Designing a minibinder against ribosomal protein uS11

Target, small ribosomal subunit protein uS11 from Holosporaceae: MSKKKRVGVKKKSVHKSGKVYIKATSNNTIMTLVSNETKQVIAWCSPGVVNIKGSRKSTPYAAQTAANKLSEKMHEFGMVEVDIVLVGLGSGRDSAMKAIQGNGFRINSVEDRTSFPHNGCKLPRRPRV

Starting binder, 86 residues: HDEDEEEEILRVAEILAIAANRSVKRAVERNGLGVDGFNIFVEGVDPDDIELEVDVEDYLSEEDEEILEEFVEELLEDMKEKLREN

Co-folded model of the target and the binder:
């Protein structure tokens, strides 16, 4: 059975439009929810994967699971419209994005902001001076 | 500037993620919790208006529940401290 531990103080709030930043590295997938109305972070989540049951390739599944749970929180905020921003090329990226897309939001945009990966940093900089 | 606002948003998320990942990994390794995975959810980024939730998808004994409770409380205090530093 699932066990949940919640601590802290949180005021309930309503945010109809949000932006989800999916930062995906080879080791982690972090989803940050920003309200388009207040321009502030209102939630984030990170999946934790423990290799006790023998799989080191569960990052896509863990990212999907975390994204589905984040989507539940987004519905609790009353969110209807969502923008997706992708950062990085980690293995959980597509799984997290697809999970959010499948949770009934109106997806206004999907933007890849992998900030200056090898594509954007092809030209060498001058040597350090 | 718009770039400064976005940078601040991502910085806060990274600070929280680093703290949470370190603490959860340590708790799992030290206590040998027999879980497949967990999810960390944080609502808010204001140290006076923040809620932390850790969701474990497996059965826990009474001892493990107490360990998790203490861990979650410690993690929240670490997050509040990091948020106050910025």
């Amino acid at each position: 059975m699932s066990k949940k531990k919640r601590v802290g103080v949180k005021k309930k709030s309503v945010h109809k439009s949000g932006k989800v930043y999916i930062k995906a590295t080879s080791n982690n997938t972090i989803m940050t929810l920003v309200s388009n109305e207040t321009k502030q972070v209102i939630a984030w989540c990170s999946p934790g994967v423990v290799n006790i049951k023998g799989s080191r390739k569960s990052t896509p599944y863990a990212a999907q699971t975390a994204a589905n749970k984040l989507s539940e929180k987004m519905h609790e905020f009353g969110m209807v419209e969502v923008d997706i921003v992708l950062v990085g090329l980690g293995s959980g990226r597509d799984s997290a994005m697809k999970a959010i897309q499948g949770n009934g939001f109106r997806i206004n945009s999907v933007e890849d902001r992998t900030s200056f990966p090898h594509n954007g940093c092809k030209l060498p900089r001058r040597p350090r001076v | 500037h718009d770039e400064d606002e976005e940078e601040e948003i991502l910085r806060v998320a990274e600070i929280l993620a680093i703290a949470a990942n370190r603490s959860v990994k340590r708790a799992v390794e030290r206590n040998g919790l027999g879980v497949d995975g967990f999810n960390i959810f944080v609502e808010g980024v204001d140290p006076d208006d923040i809620e932390l939730e850790v969701d474990v998808e497996d059965y826990l004994s009474e001892e493990d529940e107490e360990i998790l409770e203490e861990f979650v409380e410690e993690l929240l205090e670490d997050m509040k401290e990091k948020l106050r530093e910025n």

The site comprised the target's basic N-terminal stretch, its strand from I42 to V49, and a sheet face bearing Y21, I30 and T32. The binder paired a strand with each of the first two and laid its first helix on the third. All structures and binding effects were computed by prediction, not measured in a laboratory. Each round applied swaps to the parent, the best binder so far, which changed only when bettered.

Round 1 swapped G to M at position 44, V to N at 72 and L to V at 76. Should these be adopted, the target would be held far more weakly, the model predicted. No reliable complex emerged. Binder G44 had bonded backbone to backbone with target I42, while V72 and L76 had covered target V7, so both loop geometry and nonpolar cover may have suffered.

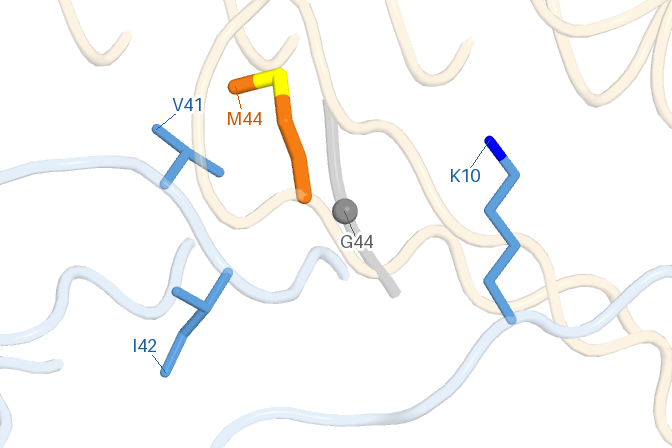
G to M at position 44 near target K10, V41 and I42, with the old side chain gray, the new orange and target residues blue. Only one of the repeated predictions is pictured each time, with dashes for its possible hydrogen bonds; the text follows the consensus of the predictions, so the two can differ.

Round 2 swapped D to W at position 36. This form was predicted to grip the target far less tightly. Its placement became uncertain. The aspartate's backbone had bonded to target V50, and a bulky indole perhaps disturbed that loop.

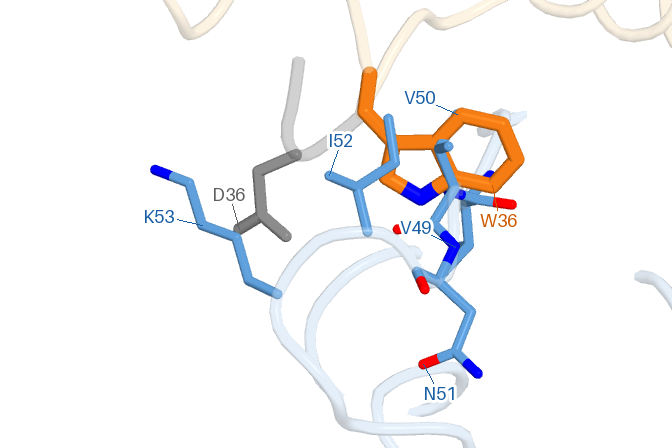
D to W at position 36, laid onto the parent's pose near target V50, N51 and I52.

Round 3 swapped G to N at position 44, V to Y at 54 and D to P at 58. Together they pushed predicted binding sharply downward. The model settled on no arrangement. Binder V54 had paired with target K5, and G44 was again replaced, but no single cause was isolated.

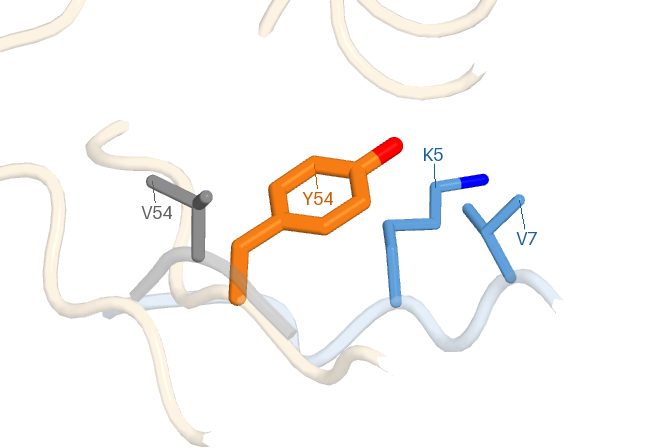
V to Y at position 54 near target K5 and V7.

Round 4 swapped A to W at position 17, L to M at 33 and F to V at 38. The set appeared detrimental to predicted binding. Tryptophan kept the alanine's contact with target I30 but lost W44. Valine retained the backbone bond to target G48 without the phenylalanine's packing on G48 and V50, probably for lack of reach.

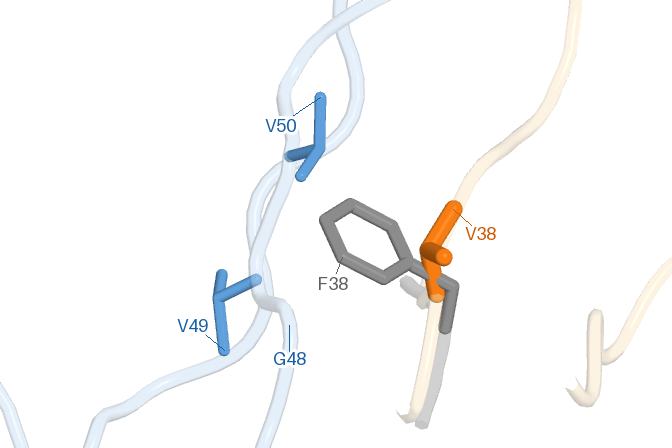
F to V at position 38 near target G48, V49 and V50.

Round 5 swapped E to W at position 14, E to D at 57 and L to F at 60. The binder was now predicted to bind far less readily. No dependable pose remained to explain why, although tryptophan could not replace the glutamate's salt bridge to target K23.

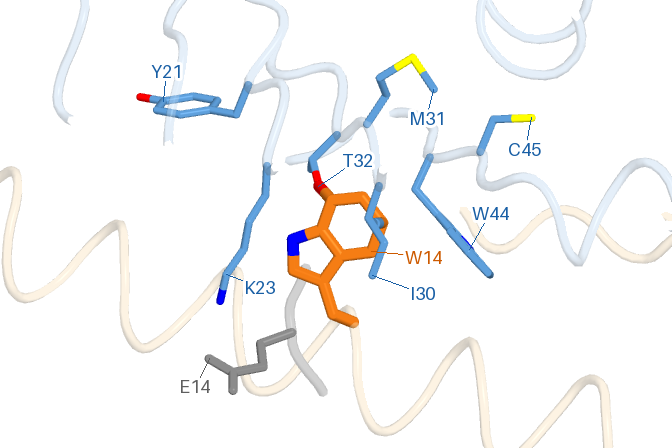
E to W at position 14 near target Y21, K23 and I30.

Round 6 swapped E to Q at position 6, L to K at 16 and A to V at 17. Given these, the model expected diminished binding. Glutamine hydrogen bonded to target Y21 but gave up the salt bridge to R113. Valine added contact with target S46, whereas lysine lost the leucine's packing on W44, plausibly because a charge suited that aromatic surface poorly.

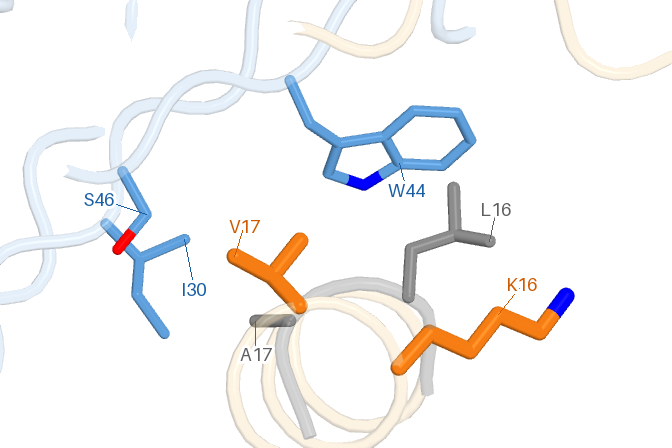
A to V at position 17 and L to K at 16 near target I30, W44 and S46.

Round 7 swapped L to I at position 76. With it, the target was predicted to be held about equally tightly. Isoleucine lost steady contact with target V7, suggesting that this packing was dispensable.

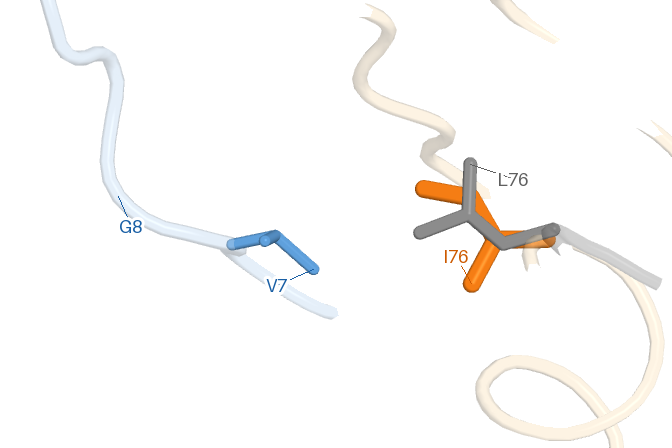
L to I at position 76 near target V7 and G8.

Round 8 swapped I to H at position 40, E to D at 51 and E to W at 69. This form gripped far less tightly in the prediction. It could not be docked with confidence. Binder I40 had paired with target S46, and the glutamates had formed salt bridges with target R6 and K5, so shortening one acid and removing the other may have contributed.

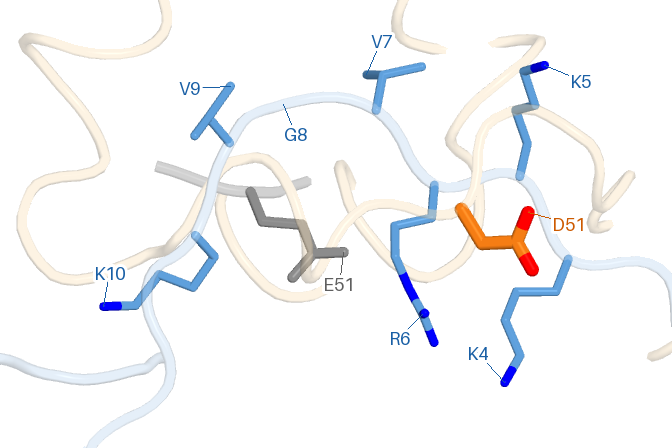
E to D at position 51, laid onto the parent's pose near target R6 and K10.

Round 9 swapped L to V at position 10. That pushed predicted binding upward. Valine kept target Y21 and added T32, while binder E6 gained a salt bridge to target K19. The shorter side chain probably let the helix seat better. This design became the parent.

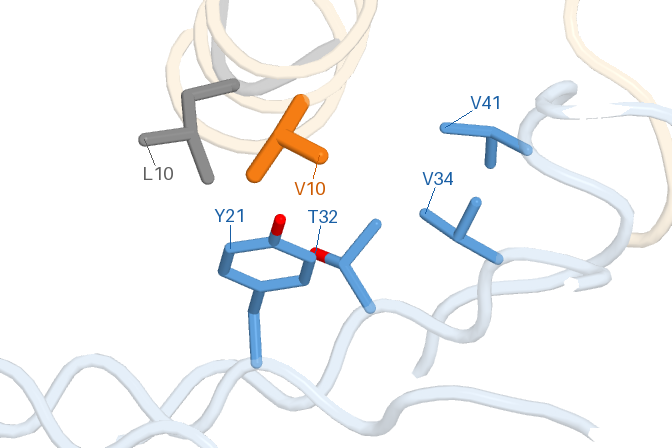
L to V at position 10 near target Y21, T32 and V34.

Round 10 swapped V to Y at position 10, V to W at 35 and D to E at 48. These appeared highly detrimental to modelled binding. Tyrosine additionally reached target K23 and V87, but binder I9, I18 and V28 lost packing elsewhere. The other swaps made little contact. Added bulk may have displaced the helix.

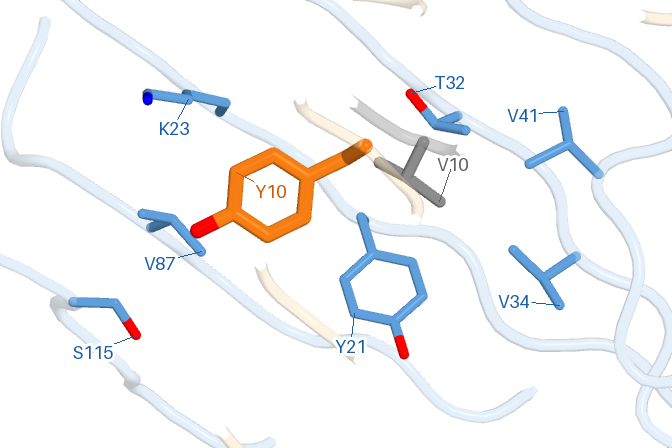
V to Y at position 10 near target Y21, K23, T32 and V87.

Round 11 swapped I to V at position 9, E to F at 43 and E to Q at 57. The binder was predicted to bind much as before. Valine kept target V41 but lost Q40, and phenylalanine traded target F77 for A43 and K73, in what may have been an even exchange.

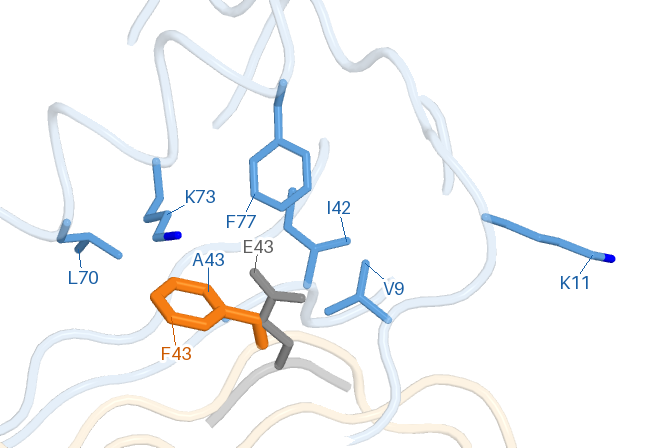
E to F at position 43 near target A43, K73 and F77.

Round 12 swapped I to V at position 9, F to L at 38 and D to V at 55. The model expected greatly diminished binding. It found no trustworthy pose. Since V9 had been tolerated in round 11, suspicion fell on losing the ring against target G48 and V50, or the salt bridge to target K69.

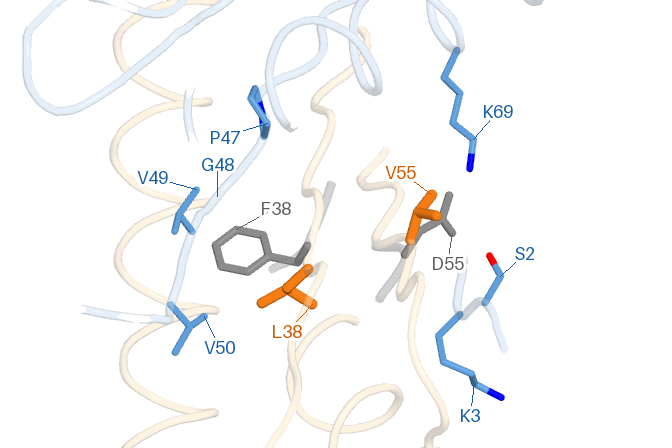
F to L at position 38 and D to V at 55, laid onto the parent's pose near target G48, V50 and K69.

Round 13 swapped V to L at position 35, I to F at 50 and E to I at 57. With these, the target was predicted to be held more weakly. Binder F50 gained a backbone bond to target V9 and the other two stayed peripheral, so the contacts did not explain the decline.

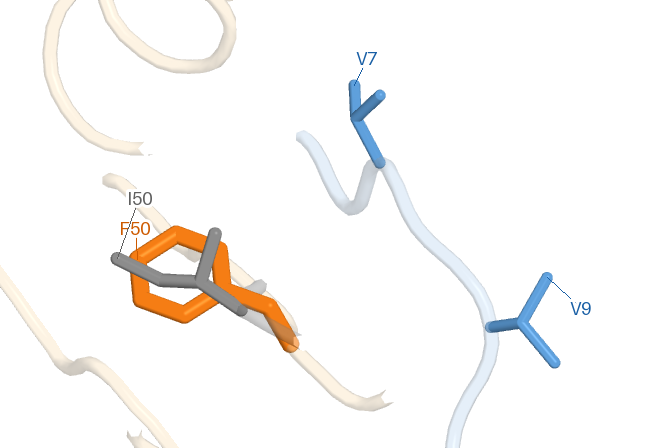
I to F at position 50 near target V7 and V9.

Round 14 swapped I to Q at position 9, E to Q at 14 and V to I at 54. This form was predicted to grip more tightly. Binder Q9 hydrogen bonded to target Q40 and the V41 backbone, where isoleucine had only packed. Binder Q14 still lay against target K23 and I30 without the salt bridge, and I54 made no steady contact. The new polar bonds may have helped, and all three swaps were carried forward.

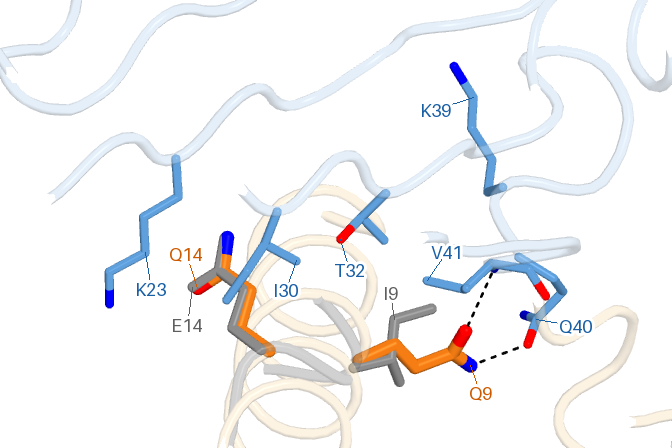
E to Q at position 14 and I to Q at 9 near target K23, I30, Q40 and V41.

Round 15 swapped G to S at position 37, D to E at 55 and E to F at 65. These moved predicted binding upward. The longer acid kept its salt bridge to target K69 and also reached S2 and K4. Phenylalanine packed along target K3, K4 and K5, presumably on their nonpolar portions, where glutamate had made no steady contact. Serine only grazed the target. All three entered the parent, their individual shares unresolved.

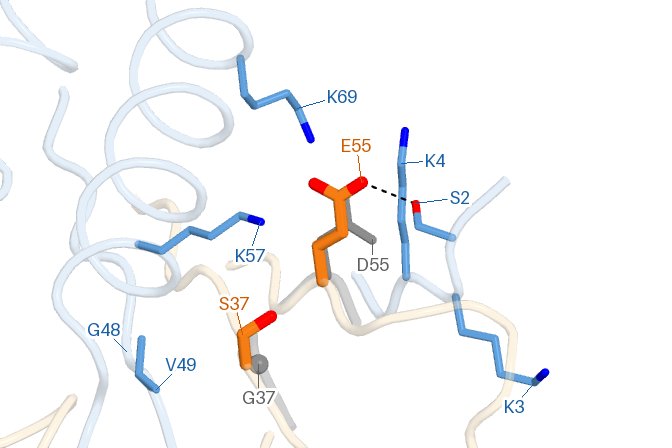
D to E at position 55 and G to S at 37 near target S2, K4, G48 and K69.

Round 16 swapped I to F at position 40, E to F at 43 and F to L at 65. The combination appeared strongly detrimental in the model. Leucine lost the packing on target K3 to K5, and binder F43 left target K10 and F77 for A43 and K73. Binder F40 kept its backbone pairing. Because F43 had been tolerated earlier, losing the ring at 65 or crowding at 40 seemed likelier causes.

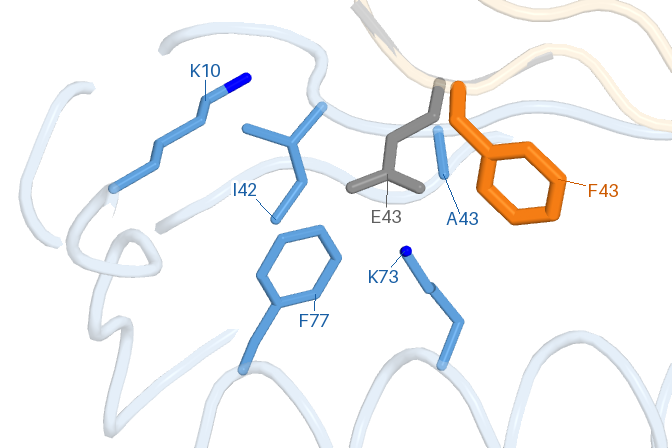
E to F at position 43 near target K10, A43, K73 and F77.

Round 17 swapped D to E at position 36, N to V at 39 and Y to E at 59. Predicted binding stayed about as before. Binder E36 kept the backbone bond to target V50 and added a hydrogen bond to S55, while V39 still touched target A66. Binder D58 lost its hold on the target's N-terminus, perhaps offsetting the gain.

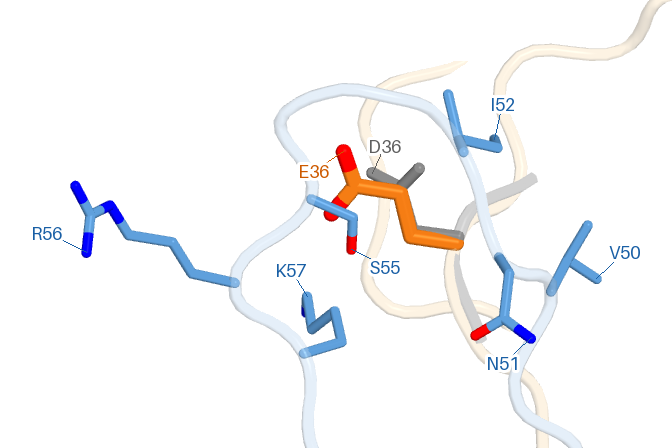
D to E at position 36 near target V50 and S55.

The best design was that of round 15, which combined the swaps of rounds 9, 14 and 15 and was predicted to bind far better than the start: HDEDEEEEQVRVAQILAIAANRSVKRAVERNGLGVDSFNIFVEGVDPDDIELEIEVEDYLSEEDFEILEEFVEELLEDMKEKLREN

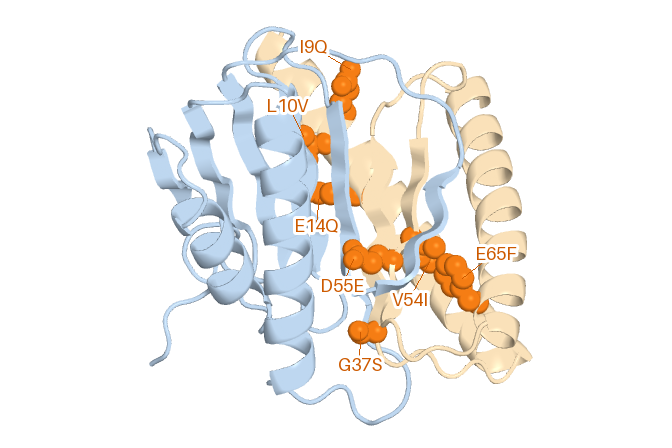
The final complex, with the target pale blue, the binder pale orange and side chains differing from the start as orange spheres.

Overall, the predictions favored backbone pairing from binder positions 36 to 44 with target V50 to I42, and from 50 to 56 with target V9 to K3. On the first helix they favored compact valine at 10 against target Y21 and T32, the clearest single gain. Other preferences were inferred from grouped swaps: alanine at 17 against target I30 and W44, glutamine at 9 beside target Q40, phenylalanine at 38 over target G48 and V50, phenylalanine at 65 along the N-terminal lysines, and acids at 51 and 55 facing target R6 and K69. The predictions disfavored tryptophan at 36, where glutamate was tolerated, and sets that replaced G44 or F38, put lysine at 16, or introduced large aromatics at 10, 14, 17 or 40.